An asparagine on one of the target's helices sits amid the site studied here, with a glycine a turn away and a hydrophobic patch nearby. The target is a bacterial chemotaxis phosphatase CheX-like domain-containing protein, and its partner is a 94-residue minibinder.

Target sequence: MSNYDRYSKYLVRSVNHIFKQFLDDATIEEVYETQAREKDPLVVVEIHGTLKGEIIINLPKRTLDRITMKFINSNDAKTIRKYHGDVAGELANMITGTFANQMQYLEHTIRLTAPEFNDDPISVKALYENINLSFSSKYGGFDVDFYFREMQ

Starting binder: DDEIEEIIQELVDTLTLLANLYNNPFSFSLYQKVMEVMKTGKPLRFDFKPEVKEFKKALLKKLLKRLKEISSSDFFRIKVEQEDGEVRVTIKKA

Modelled complex:
Amino acid sequence: MSNYDRYSKYLVRSVNHIFKQFLDDATIEEVYETQAREKDPLVVVEIHGTLKGEIIINLPKRTLDRITMKFINSNDAKTIRKYHGDVAGELANMITGTFANQMQYLEHTIRLTAPEFNDDPISVKALYENINLSFSSKYGGFDVDFYFREMQ
Amino acid sequence: DDEIEEIIQELVDTLTLLANLYNNPFSFSLYQKVMEVMKTGKPLRFDFKPEVKEFKKALLKKLLKRLKEISSSDFFRIKVEQEDGEVRVTIKKA
């Protein structure tokens, strides 16, 4: 199994676990088509250690709105927008924390930075290997991108 | 063997999510700490504070419920104490 396949498998597993267990979404599934546009909100978590890189969760506004409604149990539009950054950050913490734990079992030791939310992102591409995943959820579609280098 | 490893992984994941919820992620290998409980019988204890923000409380409840479910597994005894929004978790070998 290639490194691409191993990392992709564990990242998909992490997304599925979080949505099924903590977001009450048994419908979460990987899809082929990208779900987010370049200007859609995103949250970035940096990875350091035996892997170096970033995990980026790209959240179309509608998807982010519906996830935020789930977290705060409110449908007030002003309140929902107030909590976008906090909720996106917590989602990123859940997915990447789970991923990092799985990577530790596979001979990787990595440390994660605090999530950084951006609702008007500037496209940044690193000279890293990349994994680009797309998901359909009961809250809407979203993308998860993983840019990485193995460190020796 | 596979059942024990699955429970260990779920415990490690749940504790990681709980620490992140309190903005206090672990700086050490939690898997190794949990394995030491099984090997030595020495208990493991975590204090999570201060109280989480309101929007996190539903997730906190789910995480604590998950710890209770893990404690019914015959591998670990997990005590969860809540006081004034702060949480103490004690993990012992069953």

All structures and outcomes here are computed predictions, unverified by experiment. Each mutant is compared with the parent sequence, meaning the best binder so far. Swaps are always in the binder, and the residues they contact are the target's.

## E10F/K56L

Glu10 in helix 1 grazes target His17, while Lys56 in helix 3 forms a salt bridge with Glu90. Does E10F/K56L favour binding or disfavour it?

Disfavours it, by prediction, and no reliable pose emerges. Leucine cannot pair with Glu90's charge, a plausible cost, though either swap could be responsible.

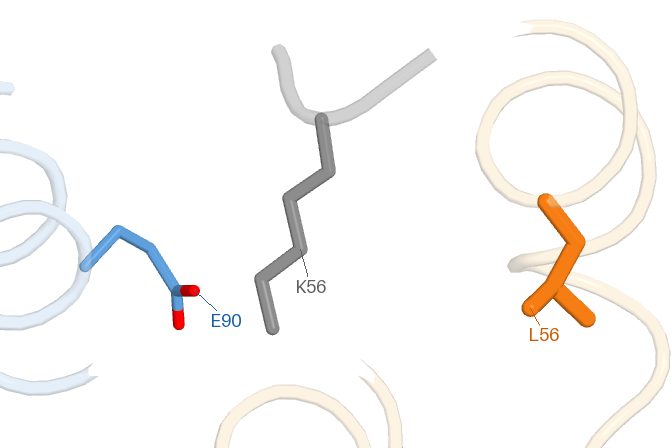
K56L beside Glu90, with the old side chain gray, the new one orange and target residues blue. Here and below, any dashes link polar atoms that lie close in one sampled model; only those that persist from model to model count as bonds in the text.

## T16H/S29H

Thr16 in helix 1 rests on target Gly97 and hydrogen-bonds to Asn101; Ser29 in helix 2 brushes Gln104. What's the binding verdict on T16H/S29H?

Unfavourable: predicted binding weakens, with no dependable pose. Histidine may be too bulky for threonine's close fit.

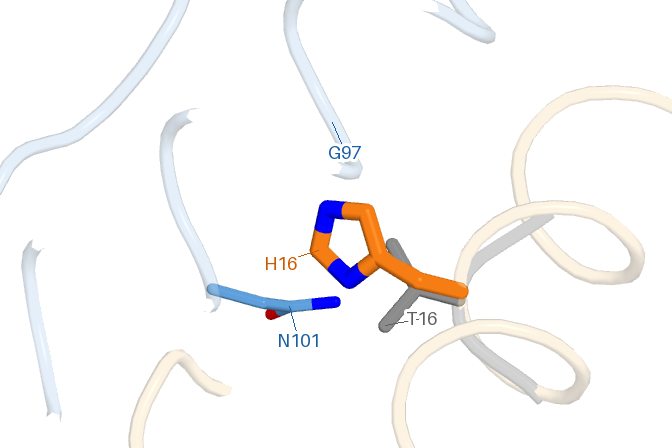
T16H with target Gly97 and Asn101.

## N20F/F26Y

Asn20 in helix 1 lies against target Asn93, and the loop residue Phe26 has no lasting contact. What's the verdict on N20F/F26Y?

Very favourable: modelled binding improves greatly, and this becomes the parent sequence. Phe20 covers Asn93 and Gly97. Tyr26 nestles against Gly97, Ala100, Asn101 and Leu112, hydrogen-bonding to Asn101 and the target backbone. Binder Phe28 also gains contacts with Gln104 and Thr109. Glycine probably leaves room for the rings while the hydroxyl anchors the loop, but the swaps share the credit.

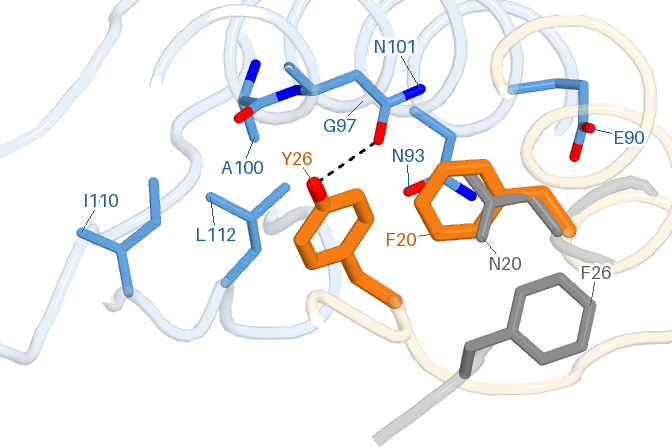
N20F/F26Y around target Asn93, Gly97, Ala100, Asn101 and Leu112.

## Q9V/F28I

Gln9 in helix 1 skims target Gln102 and Tyr105. The loop's Phe28 contacts Gln104, His108, Thr109 and Ile110. Does Q9V/F28I help or hurt?

Neither, in the model, so the parent stays. Val9 meets Tyr105, and Ile28 touches Thr109 and Arg111 but lacks the backbone hydrogen bond to Gln104. Gains and losses may cancel.

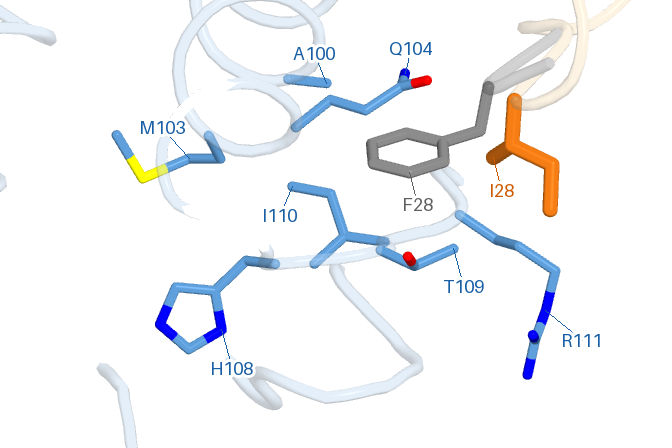
F28I near target Gln104, Thr109 and Arg111.

## K33Q/F55Y

Lys33 in helix 2 has no regular partner, while Phe55 in helix 3 sits against target Ile72, Tyr83, Asp86 and Val87. Does K33Q/F55Y favour binding or disfavour it?

Favours it, the model predicts, and both swaps are kept. Tyr55 has the same neighbours and Gln33 stays clear, so contacts don't explain the gain. A hydroxyl may suit this partly polar patch.

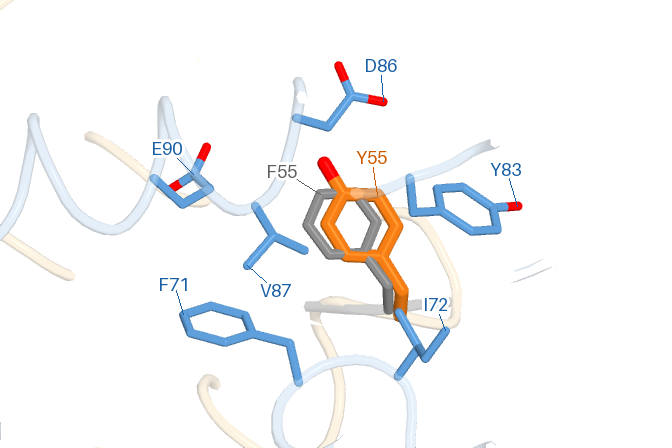
F55Y with target Ile72, Tyr83, Asp86 and Val87.

## E5D/Y26I/K56T

Glu5 in helix 1 hydrogen-bonds to target Tyr105, Tyr26 to Asn101, and Lys56 pairs with Glu90. What's the binding verdict on E5D/Y26I/K56T?

Unfavourable: far weaker predicted binding, without a trustworthy pose. Losing both tyrosine's hydrogen bonds and lysine's charge is a likely cause.

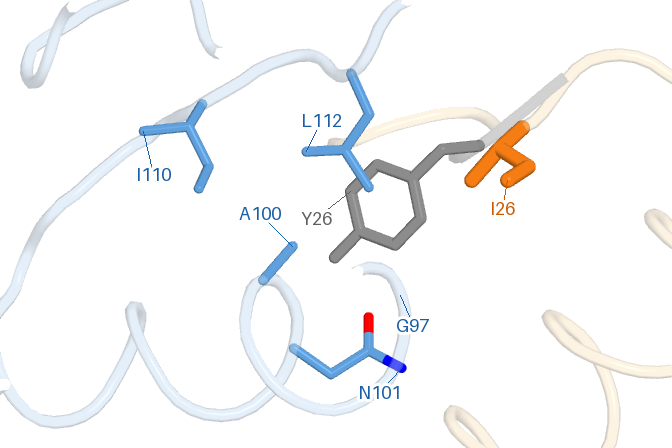
Y26I among target Gly97, Ala100, Asn101 and Leu112.

## E5R/K62R

Glu5 bonds to target Tyr105. Lys62 in helix 3 leans on Phe22 and forms a salt bridge with Asp24. What's the verdict on E5R/K62R?

Neutral. Computed binding is about unchanged, and neither swap is kept. Arg5 only grazes Tyr105. Arg62 retains lysine's contacts and bonds to the Gln21 backbone, but repulsion from nearby target Lys70 may offset that.

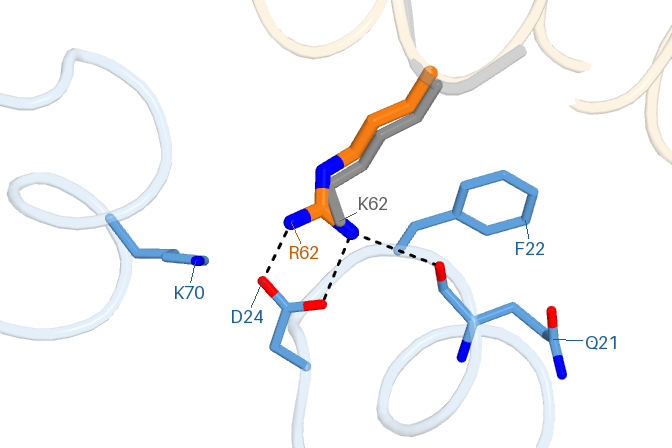
K62R with target Gln21, Phe22, Asp24 and Lys70.

## F20K/Y26H

Phe20 and Tyr26 both cover target Gly97, with Tyr26 also bonding to Asn101. Does F20K/Y26H help or hurt?

Hurts badly, by prediction, leaving no credible pose. Lysine offers no flat face, and histidine probably falls short of the hydroxyl's partners.

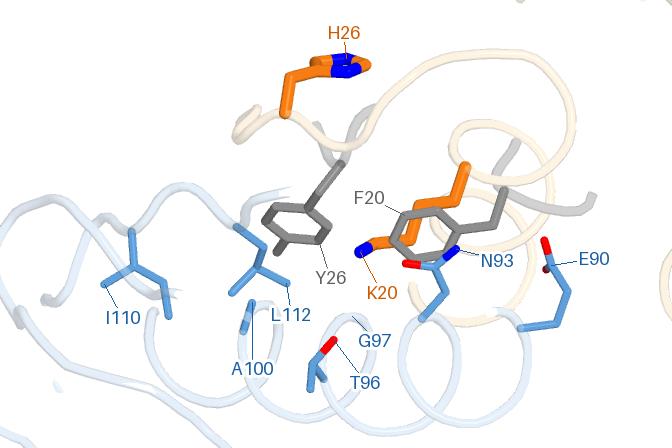
F20K/Y26H around target Asn93, Gly97, Ala100 and Leu112.

## D13Y/Y26F

Asp13 in helix 1 touches target Thr98 and, like Tyr26, hydrogen-bonds to Asn101. Does D13Y/Y26F favour binding or disfavour it?

Strongly disfavours it in the model, which cannot place the binder with confidence. The starting binder docks with Phe26, so crowding by Tyr13 may add to the loss of the hydroxyl.

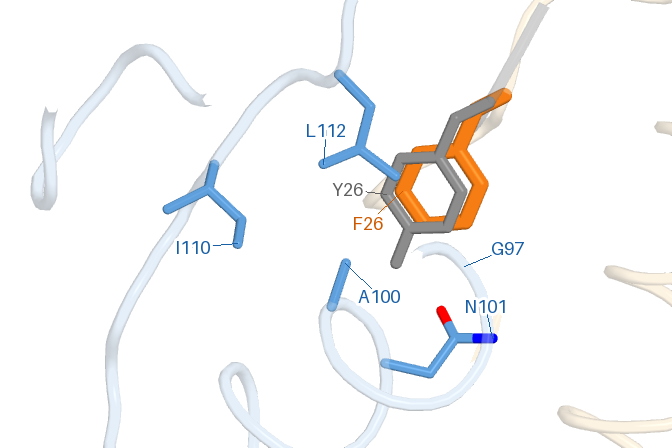
Y26F beside target Gly97, Ala100 and Asn101.

## F20H/F28N

Phe20 lies on target Asn93 and Gly97; Phe28 spans Met103, Gln104 and His108 through Ile110. What's the binding verdict on F20H/F28N?

Unfavourable: much weaker binding is expected. His20 bonds to the Asn93 backbone but leaves Gly97, Asn28 keeps only Thr109, and binder Tyr26 loses its packing against Asn101. These polar replacements seem to loosen the fit.

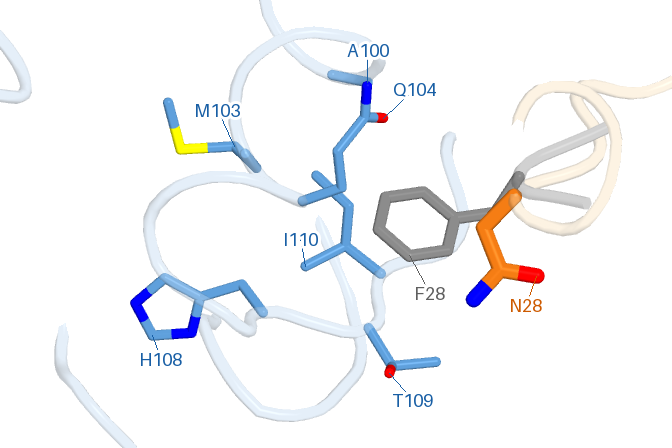
F28N near target Met103, Gln104 and Thr109.

## D13E/L17V/Y55H

Asp13 bonds to target Asn101, Leu17 in helix 1 contacts Phe22 and Met94, and Tyr55 occupies the Tyr83 patch. What's the verdict on D13E/L17V/Y55H?

Very unfavourable, with much weaker predicted binding and no reliable pose. Glutamate may overshoot Asn101, or histidine may underfill the patch.

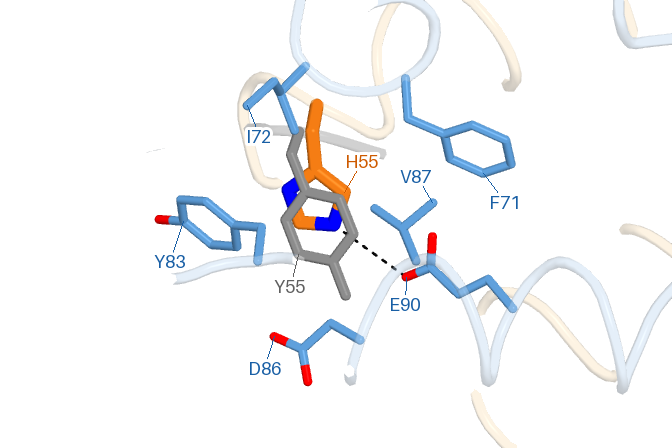
Y55H with target Ile72, Tyr83, Asp86 and Val87.

## E5L/E10V/D13Y

Glu5 bonds to target Tyr105, Glu10 brushes His17, and Asp13 meets Thr98 and Asn101. Does E5L/E10V/D13Y help or hurt?

Hurts greatly, the model suggests, and the pose is uncertain. Tyr26 is intact this time, which strengthens the suspicion that Tyr13 is too large without proving it.

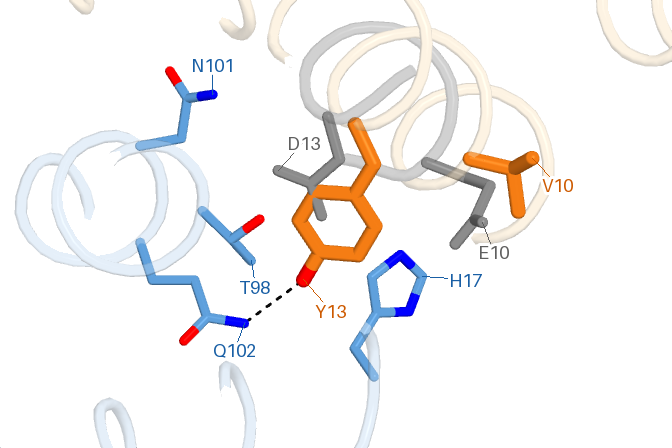
E10V/D13Y near target His17, Thr98 and Asn101.

## E10Q/L17V

Glu10 lightly touches target His17, and Leu17 reaches Phe22 and Met94. Does E10Q/L17V favour binding or disfavour it?

Neither, it seems from the prediction, so the parent stands. Gln10 makes no lasting contact and Val17 keeps only Met94. That tolerance points to D13E or Y55H as the trouble in D13E/L17V/Y55H.

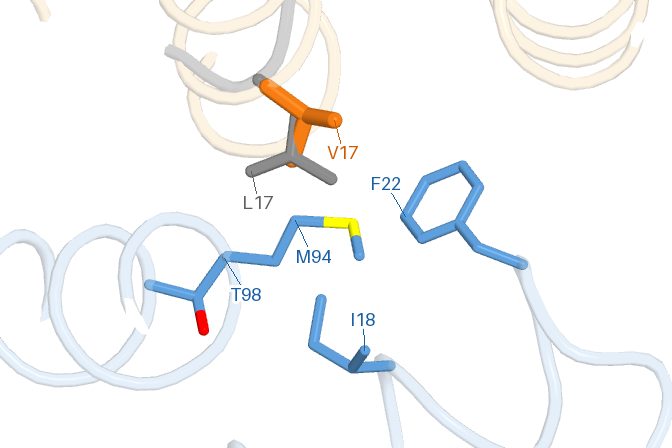
L17V with target Phe22 and Met94.

## Q9A/F28P/Y31L

Gln9 skims target Gln102 and Tyr105, Phe28 spreads around Gln104 and Thr109, and Tyr31 in helix 2 rests on Gln104. What's the binding verdict on Q9A/F28P/Y31L?

Favourable: stronger predicted binding, and all three swaps carry forward. Ala9 grazes Tyr105, while Pro28 keeps Thr109 and the backbone bond to Gln104. Leu31 contacts Gln104 and Tyr105, and binder Tyr26 gains a hydrogen bond to Gln104, although Glu5 leaves Tyr105. Proline may stiffen the loop as leucine adds hydrophobic contact; their shares are unknown.

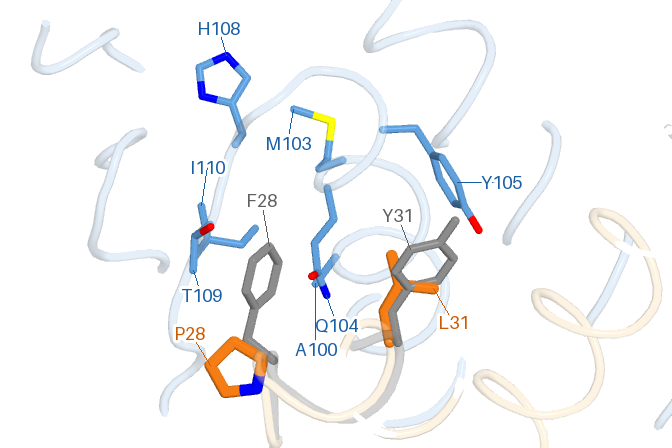
F28P/Y31L around target Gln104, Tyr105 and Thr109.

## E5K/D13N/L17N

Glu5 now lacks a steady partner, Asp13 meets target Thr98 and Asn101, and Leu17 touches Phe22 and Met94. What's the verdict on E5K/D13N/L17N?

Neutral. Modelled binding hardly moves, and the parent remains. Lys5 brushes Tyr105, Asn17 keeps Met94, and Asn13 still bonds to Asn101, suggesting that size matters more than charge at position 13.

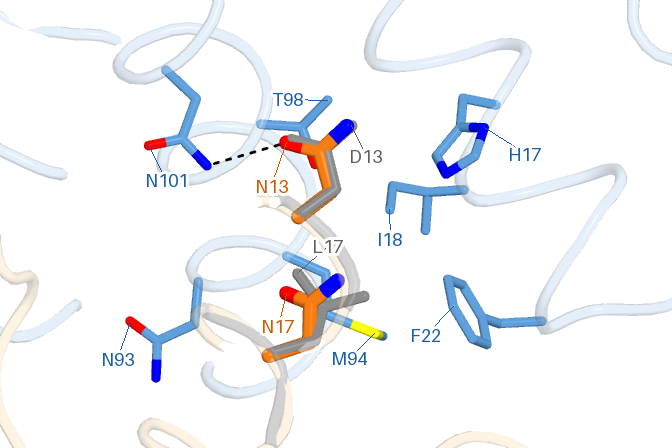
D13N/L17N near target Phe22, Met94 and Asn101.

## D13N/L17N/L63I

Asp13 contacts target Thr98 and Asn101. Leu17 lies on Met94 and shares Phe22 with Leu63 of helix 3. Does D13N/L17N/L63I help or hurt?

Neither, by prediction, so none is kept. Asn13 preserves both contacts, Asn17 retains Met94, and Ile63 still meets Phe22, perhaps keeping that ring adequately covered.

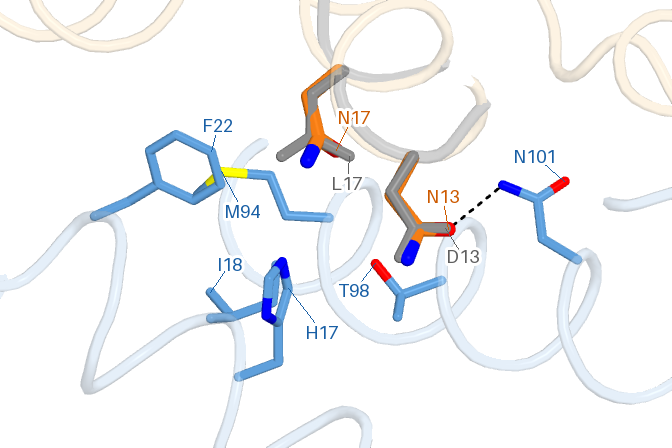
D13N/L17N with target Phe22, Met94, Thr98 and Asn101.

## What does this target want?

The best design carries Q9A/N20F/F26Y/F28P/Y31L/K33Q/F55Y and is predicted to bind far better than the start.

Final binder: DDEIEEIIAELVDTLTLLAFLYNNPYSPSLLQQVMEVMKTGKPLRFDFKPEVKEYKKALLKKLLKRLKEISSSDFFRIKVEQEDGEVRVTIKKA

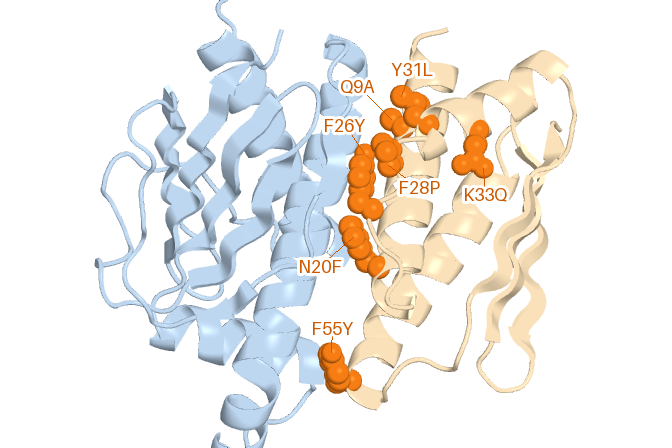
The final complex, with the target pale blue, the binder pale orange and changed side chains as orange spheres.

The predictions favour phenylalanine at binder position 20 and tyrosine at 26 over target Gly97, with compact hydrogen-bonding residues at 13 (aspartate or asparagine) and 16 (threonine) facing Asn101. Pro28 and Leu31 suit the edge around target Gln104. On helix 3, they favour Tyr55 against target Tyr83, hydrophobic residues at 59 and 63 against Phe22, and positive charges at 56 and 62 for Glu90 and Asp24. Binder positions 5 and 17 appear forgiving.

They discourage larger side chains at 13 or 16, polar replacements for Phe20, and giving up Tyr26, Tyr55 or Lys56. Each caution rests on combined swaps, so the individual blame is inferred.